# Tuning a nanobody against the RNA-binding protein Hfq

The starting design was a 126-residue nanobody (VHH) modelled against Hfq, an RNA-binding protein from Pseudomonadota. Nothing here was measured: every structure and outcome is a computed prediction.

Target: MIKNHLLQDPFLNELRKEKVPVSVFLVNGIKLHGVVDAFDQYVVMLKNSVTQMVYKHAISTVVPSRMVKLPTGDEEGNMAD

Starting nanobody: QVQLVESGGGLVQAGGSLRLSCAASGNLKSFGSMGWYRQTPGSQRELVATILIYGSKFAGNTNYVDSVKGRFTISGDNAKNTVYLQMSSLKPEDTAVYYCNLIQYDYSRDELYHYWGQGTQVTVSS

Backbone model:
Amino acid sequence: MIKNHLLQDPFLNELRKEKVPVSVFLVNGIKLHGVVDAFDQYVVMLKNSVTQMVYKHAISTVVPSRMVKLPTGDEEGNMAD
Amino acid sequence: QVQLVESGGGLVQAGGSLRLSCAASGNLKSFGSMGWYRQTPGSQRELVATILIYGSKFAGNTNYVDSVKGRFTISGDNAKNTVYLQMSSLKPEDTAVYYCNLIQYDYSRDELYHYWGQGTQVTVSS
């Protein structure tokens, strides 16, 4: 299972707050589109015409439709520009 | 088309260090990741470490498999489109072929594109 950089809580929270449309690539090859409505440590609630519960372990990659400010304090707390 | 050139593998005694490098030809796309996977005979390729590509640059966001945390460090050089894997406190179980990996997202097609290096052998003797 590939761990996605953008599944970290601070980044998911930024996507939720800014209502950024995302593409969610699942490990089985399915793509989903929507806005992050809510999340916790295990799931992401993805909203489009309906709201879907998507388990984080089933997600390969979350791609924002536009660049948002990257959160600081990833695992090692790097402060890149 | 992107090509990946790996280097830095070899034989090292347990407790030793190696630095792998991987250079990507061409320009990085605005979103993706670059890093390293490893494989032993008879097993599937497993993640070792990745670094986020964001705004066409290596960001400070990194990801490691638990077994290498604290021992391996991934970093990127934007001027050379190159990632490095600094491996320290090497153990015999780190013996594997290490493959460079690049994932790039194409916004016009809404698709992920995967690129792989040819692999470099790392052998850690006890």

Numbering runs sequentially along each chain and follows no antibody scheme. All changes were in the nanobody, each made on the best design so far, called the template.

At the start, F31 in CDR1 lay against Hfq's L6, V63 and P64. In CDR2, T50 hydrogen-bonded to target H5, L52 touched H5 and L70, and Y54 rested on M67, V68 and L70 while bonding to the V68 backbone.

In CDR3, Y105 covered Hfq's F25 and V63, and L112 covered F25 and T61. Y107 met target V63, S65 and M67 and hydrogen-bonded to the P64 backbone. The nanobody's D110 and E111 formed salt bridges with target K31, and D110 also bonded to S23 and H33.

## Y54N

With Y54N in CDR2, predicted binding was weaker. Asparagine can hydrogen-bond, but probably lacked the reach and surface to replace tyrosine against Hfq's M67, V68 and L70. The mutant could not be placed reliably.

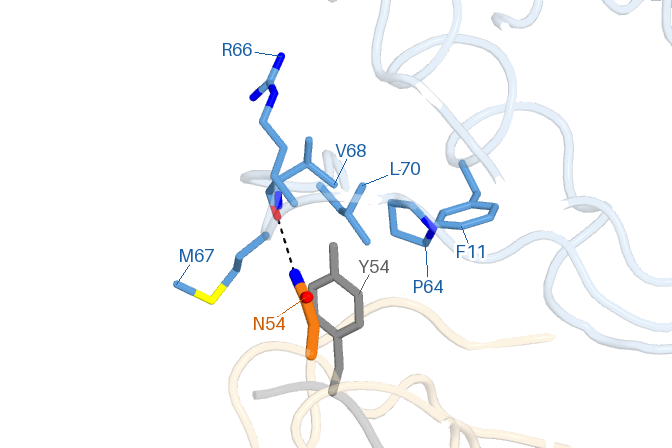
Y54N near Hfq's M67, V68 and L70, with the old side chain gray, the new one orange and target residues blue. Here and below, any dashes link polar atoms that lie close in one sampled model; the text counts only contacts that most of the models share.

## A59S

A59S, also in CDR2, came out ahead in the prediction and became the template. Alanine had only grazed target L70, and serine made no lasting contact, but the nanobody shifted. Its F31 gained Hfq's F11 and V62, L52 traded L70 for F11, and D110 lost its bonds to S23 and H33. The benefit may have come indirectly, through hydrophobic packing around F11.

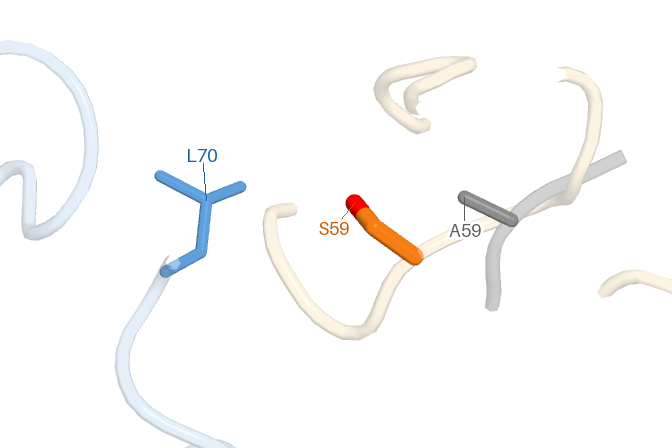
A59S beside target L70.

## D110Q and L112V

Pairing D110Q with L112V in CDR3 made predicted binding much weaker. Glutamine removed the charge that had paired with Hfq's K31, and valine shortened the side chain covering F25 and T61. Either could have hurt, and no dependable pose emerged to tell them apart.

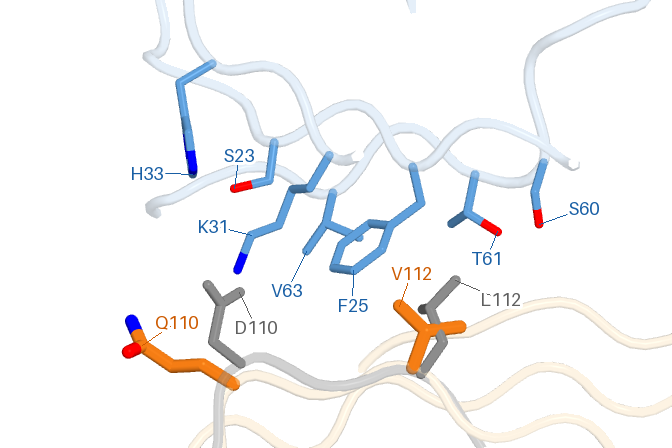
D110Q and L112V laid onto the template's pose, near target F25, K31 and T61.

## F31V

The CDR1 mutant F31V fell behind in the prediction. Phenylalanine had spanned Hfq's F11, V62, V63 and P64, whereas valine touched only M67 in a shifted pose. The nanobody's L52 also lost F11, and regaining the bond from D110 to target S23 apparently did not compensate.

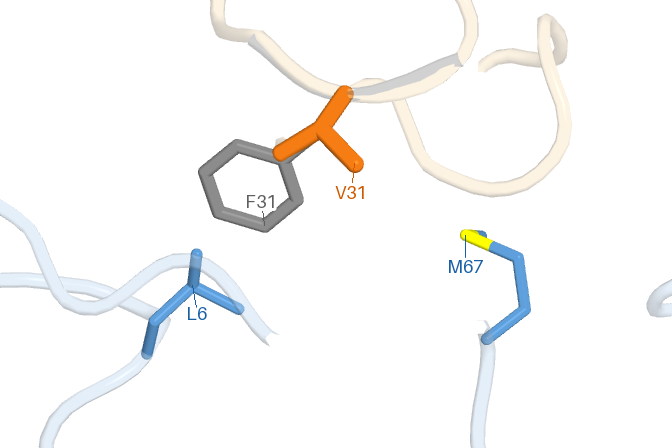
F31V near target L6 and M67, with the old binder laid onto the new pose.

## S33T

Predicted binding weakened with S33T in CDR1. Neither serine nor threonine held a steady contact with Hfq. The pose moved, returning L52 to target L70 but taking Y54 off F11 and V68. That lost packing may explain the result, though the contacts do not show why an added methyl group caused the move.

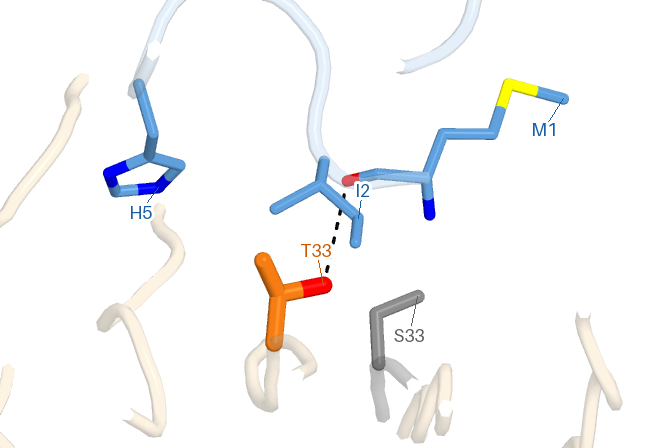
S33T with target M1, I2 and H5.

## Y54F

Y54F finished far behind the template in the prediction. Tyrosine had lain against Hfq's F11, M67, V68 and L70 and bonded to the V68 backbone. Phenylalanine kept the ring yet gave no trustworthy pose, suggesting that the hydroxyl helped fix the loop in place.

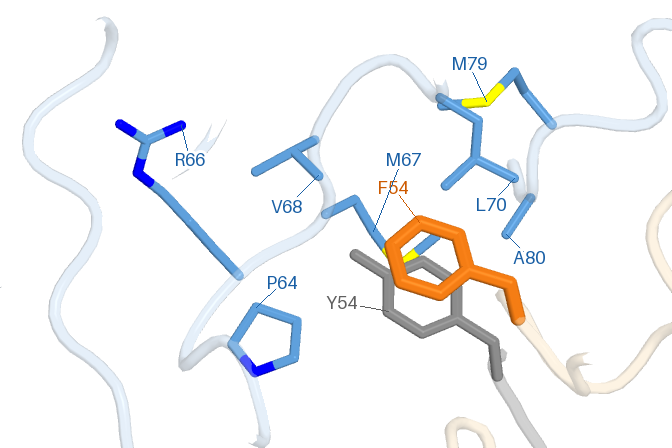
Y54F near target M67, V68 and L70.

## F31E and Y105F

F31E together with Y105F gave far weaker predicted binding. Glutamate brought a charge to the position facing Hfq's nonpolar F11, V62, V63 and P64, while Y105F removed the hydroxyl from the ring over F25 and V63. Burying a charge would be costly, but the placement was uncertain and neither change was isolated.

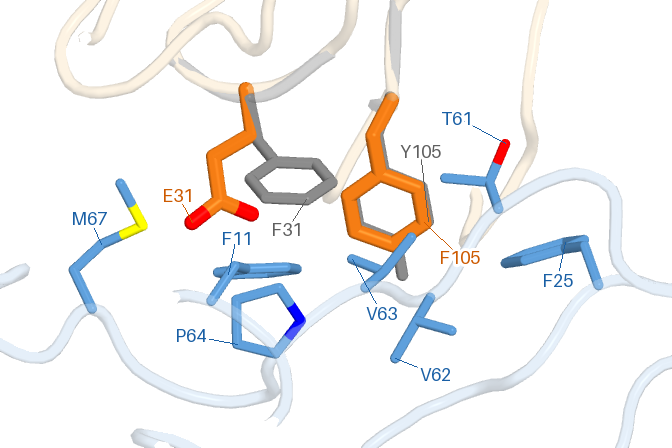
F31E and Y105F laid onto the template's pose, near target F11, F25 and V62 to P64.

## Y107I

Y107I in CDR3 came out behind in the prediction. Tyrosine had leaned on target V63 and hydrogen-bonded to the P64 backbone. Isoleucine is shorter and has no polar group, which may be why the mutant found no clear pose.

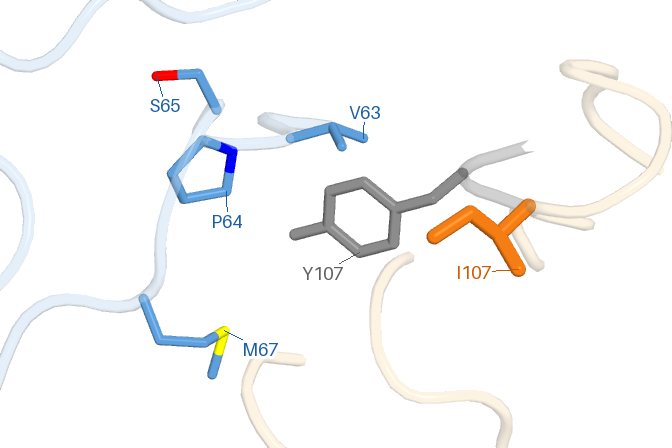
Y107I beside target V63, P64, S65 and M67.

## Y54I and Y105F

Predicted binding dropped sharply when Y54I was combined with Y105F. Isoleucine removed the ring and hydroxyl facing Hfq's V68 and its neighbours, and phenylalanine altered the residue over F25 and V63. No reliable pose resulted. The earlier changes at 54 made Y54I a suspect, without clearing Y105F.

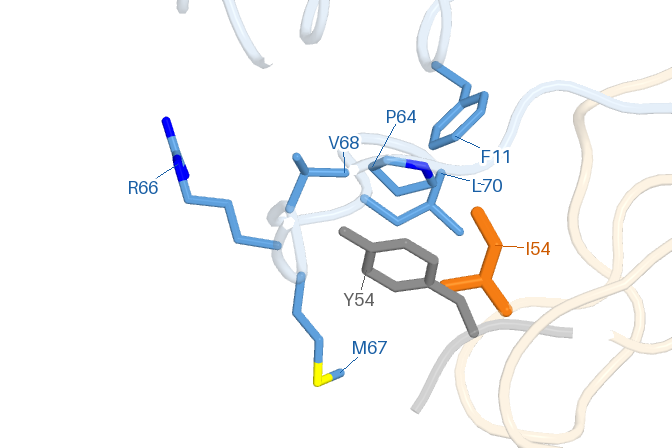
Y54I near target F11, M67, V68 and L70.

## Y54L

For Y54L, predicted binding was weaker, and the placement was uncertain. Leucine suits nonpolar neighbours such as Hfq's F11, M67 and L70, but its side chain cannot bond to the V68 backbone. The contacts did not explain why it cost less than phenylalanine.

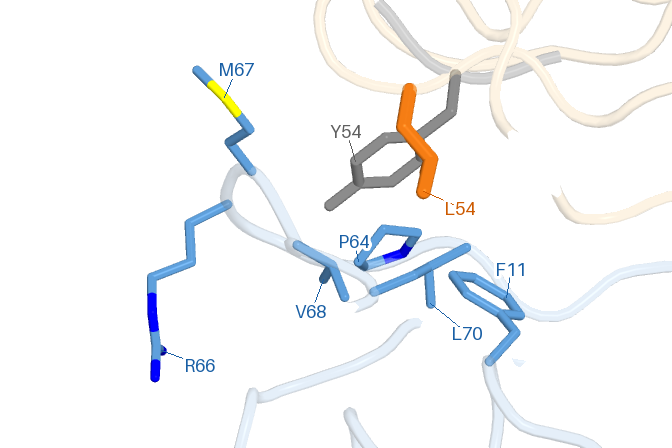
Y54L near target F11, M67, V68 and L70.

## Y54E and Y107W

The mutant carrying Y54E and Y107W trailed by a wide margin in the prediction. It put a charge where tyrosine had met Hfq's hydrophobic F11 and M67, and a bulkier ring where another had bonded to the P64 backbone. Both were plausible liabilities, and the model settled on no convincing pose.

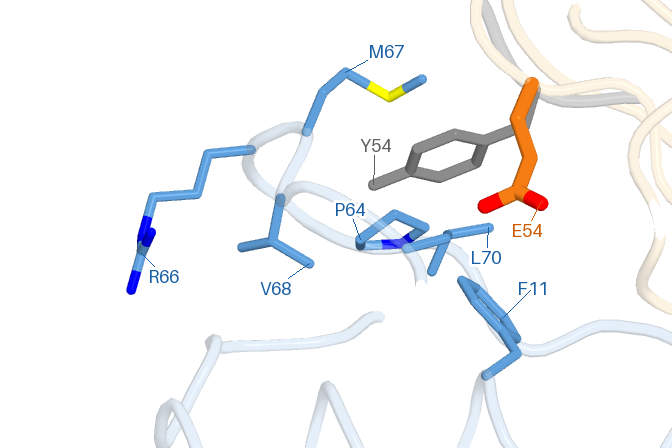
Y54E laid onto the template's pose, near target F11, M67, V68 and L70.

## F31Y

F31Y weakened predicted binding. Phenylalanine had sat against Hfq's F11 and V62 to P64, where an added hydroxyl may have lacked room or a partner. Without a credible pose for the mutant, that remained an inference.

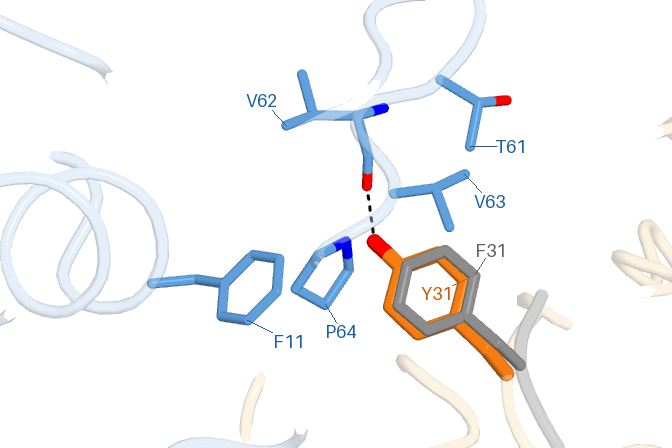
F31Y near target F11 and T61 to P64.

## Y105V

Y105V left predicted binding much weaker, with no well-defined pose. The tyrosine ring had bridged target F25 and V63, both on strands. Valine is hydrophobic too, but was probably too small to cover that surface.

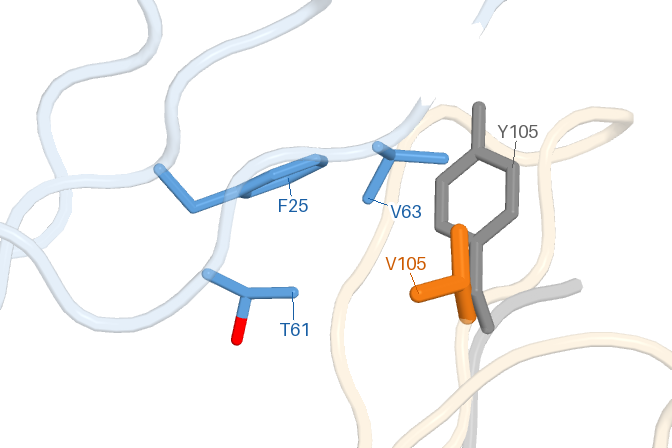
Y105V laid onto the template's pose, near target F25, T61 and V63.

## F31V and I103A

F31V combined with I103A in CDR3 gave stronger predicted binding, and both changes entered the template. V31 kept only Hfq's V63, and A103, like isoleucine before it, just brushed S60 and T61. The nanobody shifted, however: S33 now hydrogen-bonded to target T61 and the S60 backbone, and framework Y37 reached V27. Y107 lost its hold on V63 and P64.

Since F31V alone had come out behind, I103A made the difference in this pairing, though it was never tried by itself. Trimming both side chains may have let the nanobody settle closer to the target strand.

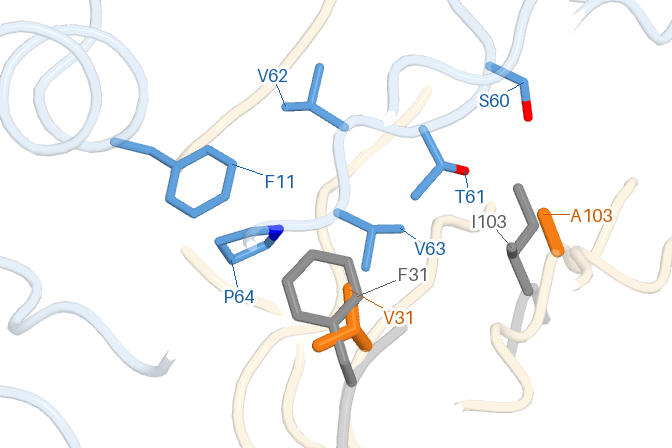
F31V and I103A with target F11 and S60 to P64.

## S33T on the new template

Here S33T moved ahead in the prediction and was carried forward. Threonine preserved serine's hydrogen bonds to Hfq's T61 and the S60 backbone, and added packing against T61. The same change had hurt when position 33 had no steady partner. Now its methyl group apparently had a surface to rest on.

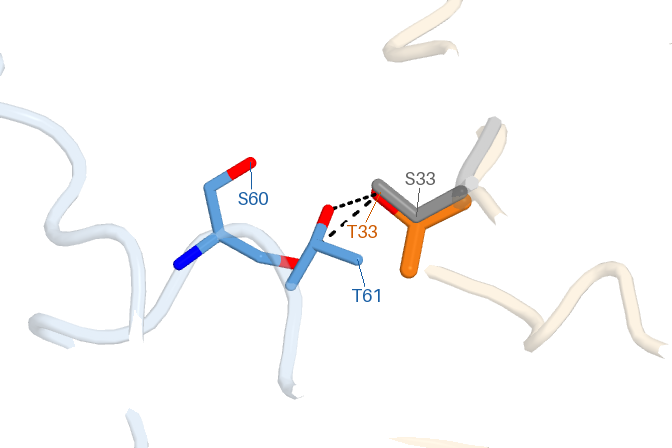
S33T beside target S60 and T61.

## S30P

S30P in CDR1 left predicted binding essentially unchanged, so the template kept serine. Neither residue made a persistent contact with Hfq, and any stiffening of the loop by proline brought no evident benefit.

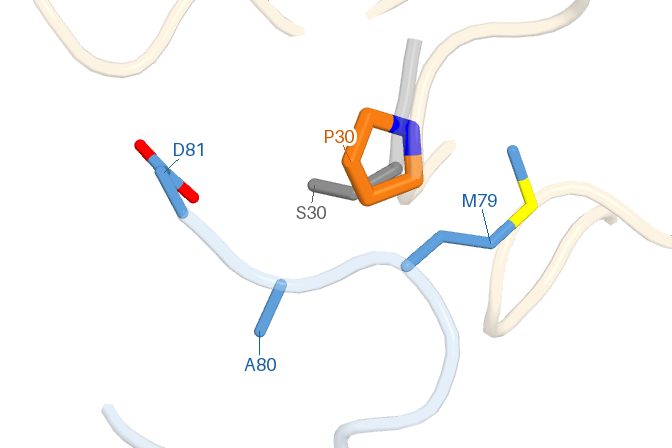
S30P with target M79, A80 and D81.

## Y54I

On its own, Y54I made predicted binding far weaker. Tyrosine had touched Hfq's F11, P64, M67, V68 and L70 and bonded to the V68 backbone. Isoleucine retained only F11, consistent with this site needing a long ring with a polar tip.

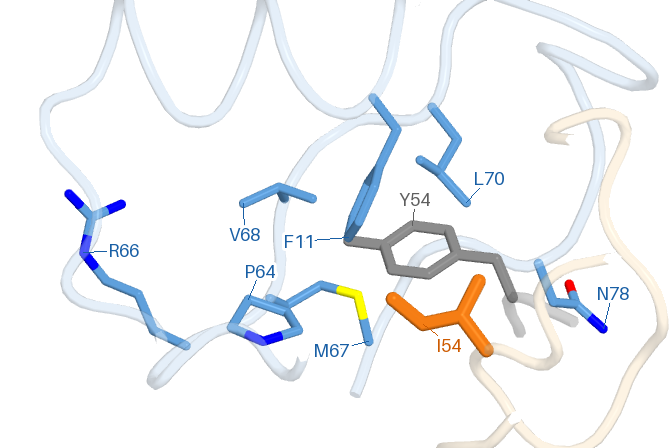
Y54I near target F11, P64, M67, V68 and L70.

## The best design and what Hfq favored

The best design carried F31V, S33T, A59S and I103A. It came out far ahead of the start in the prediction, with moderate confidence in its interface.

Final nanobody: QVQLVESGGGLVQAGGSLRLSCAASGNLKSVGTMGWYRQTPGSQRELVATILIYGSKFSGNTNYVDSVKGRFTISGDNAKNTVYLQMSSLKPEDTAVYYCNLAQYDYSRDELYHYWGQGTQVTVSS

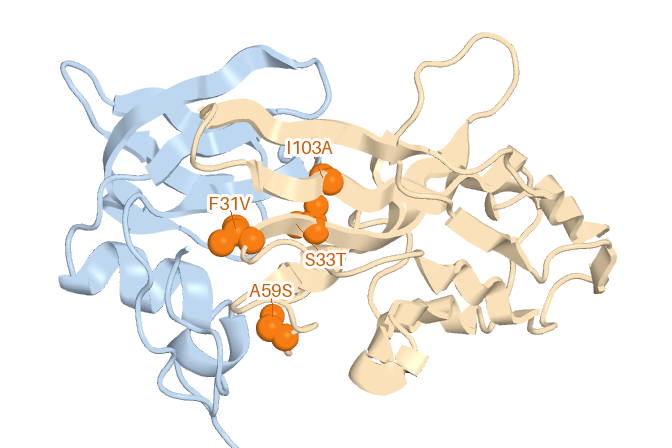
The final complex, with Hfq pale blue, the nanobody pale orange and side chains differing from the start as orange spheres.

The predictions favored tyrosine at nanobody position 54, packed among Hfq's F11, P64, M67, V68 and L70 and bonded to the V68 backbone, with L52 also on F11. They favored a large ring at 105 over target F25 and V63. Small side chains at 31 and 103 worked as a pair, and in that pose threonine at 33 suited target S60 and T61. Serine at 59 helped without a steady contact.

The nanobody's L112 on target F25 and T61, and its D110 paired with K31, looked worth keeping, although they were only changed together. Framework contacts went untested: nanobody Y37 met target V27, N61 met D9 and F11, N63 met K56, D66 met Y42, and K69 met Q41.

The predictions argued against replacing Y54, even with phenylalanine, and against shrinking Y105. In the earlier pose they also disfavored Y107I, F31Y and the paired changes that brought charge to the hydrophobic patch. Finally, F31V and S33T each fared differently as other residues changed, so any preference should be rechecked when the pose moves.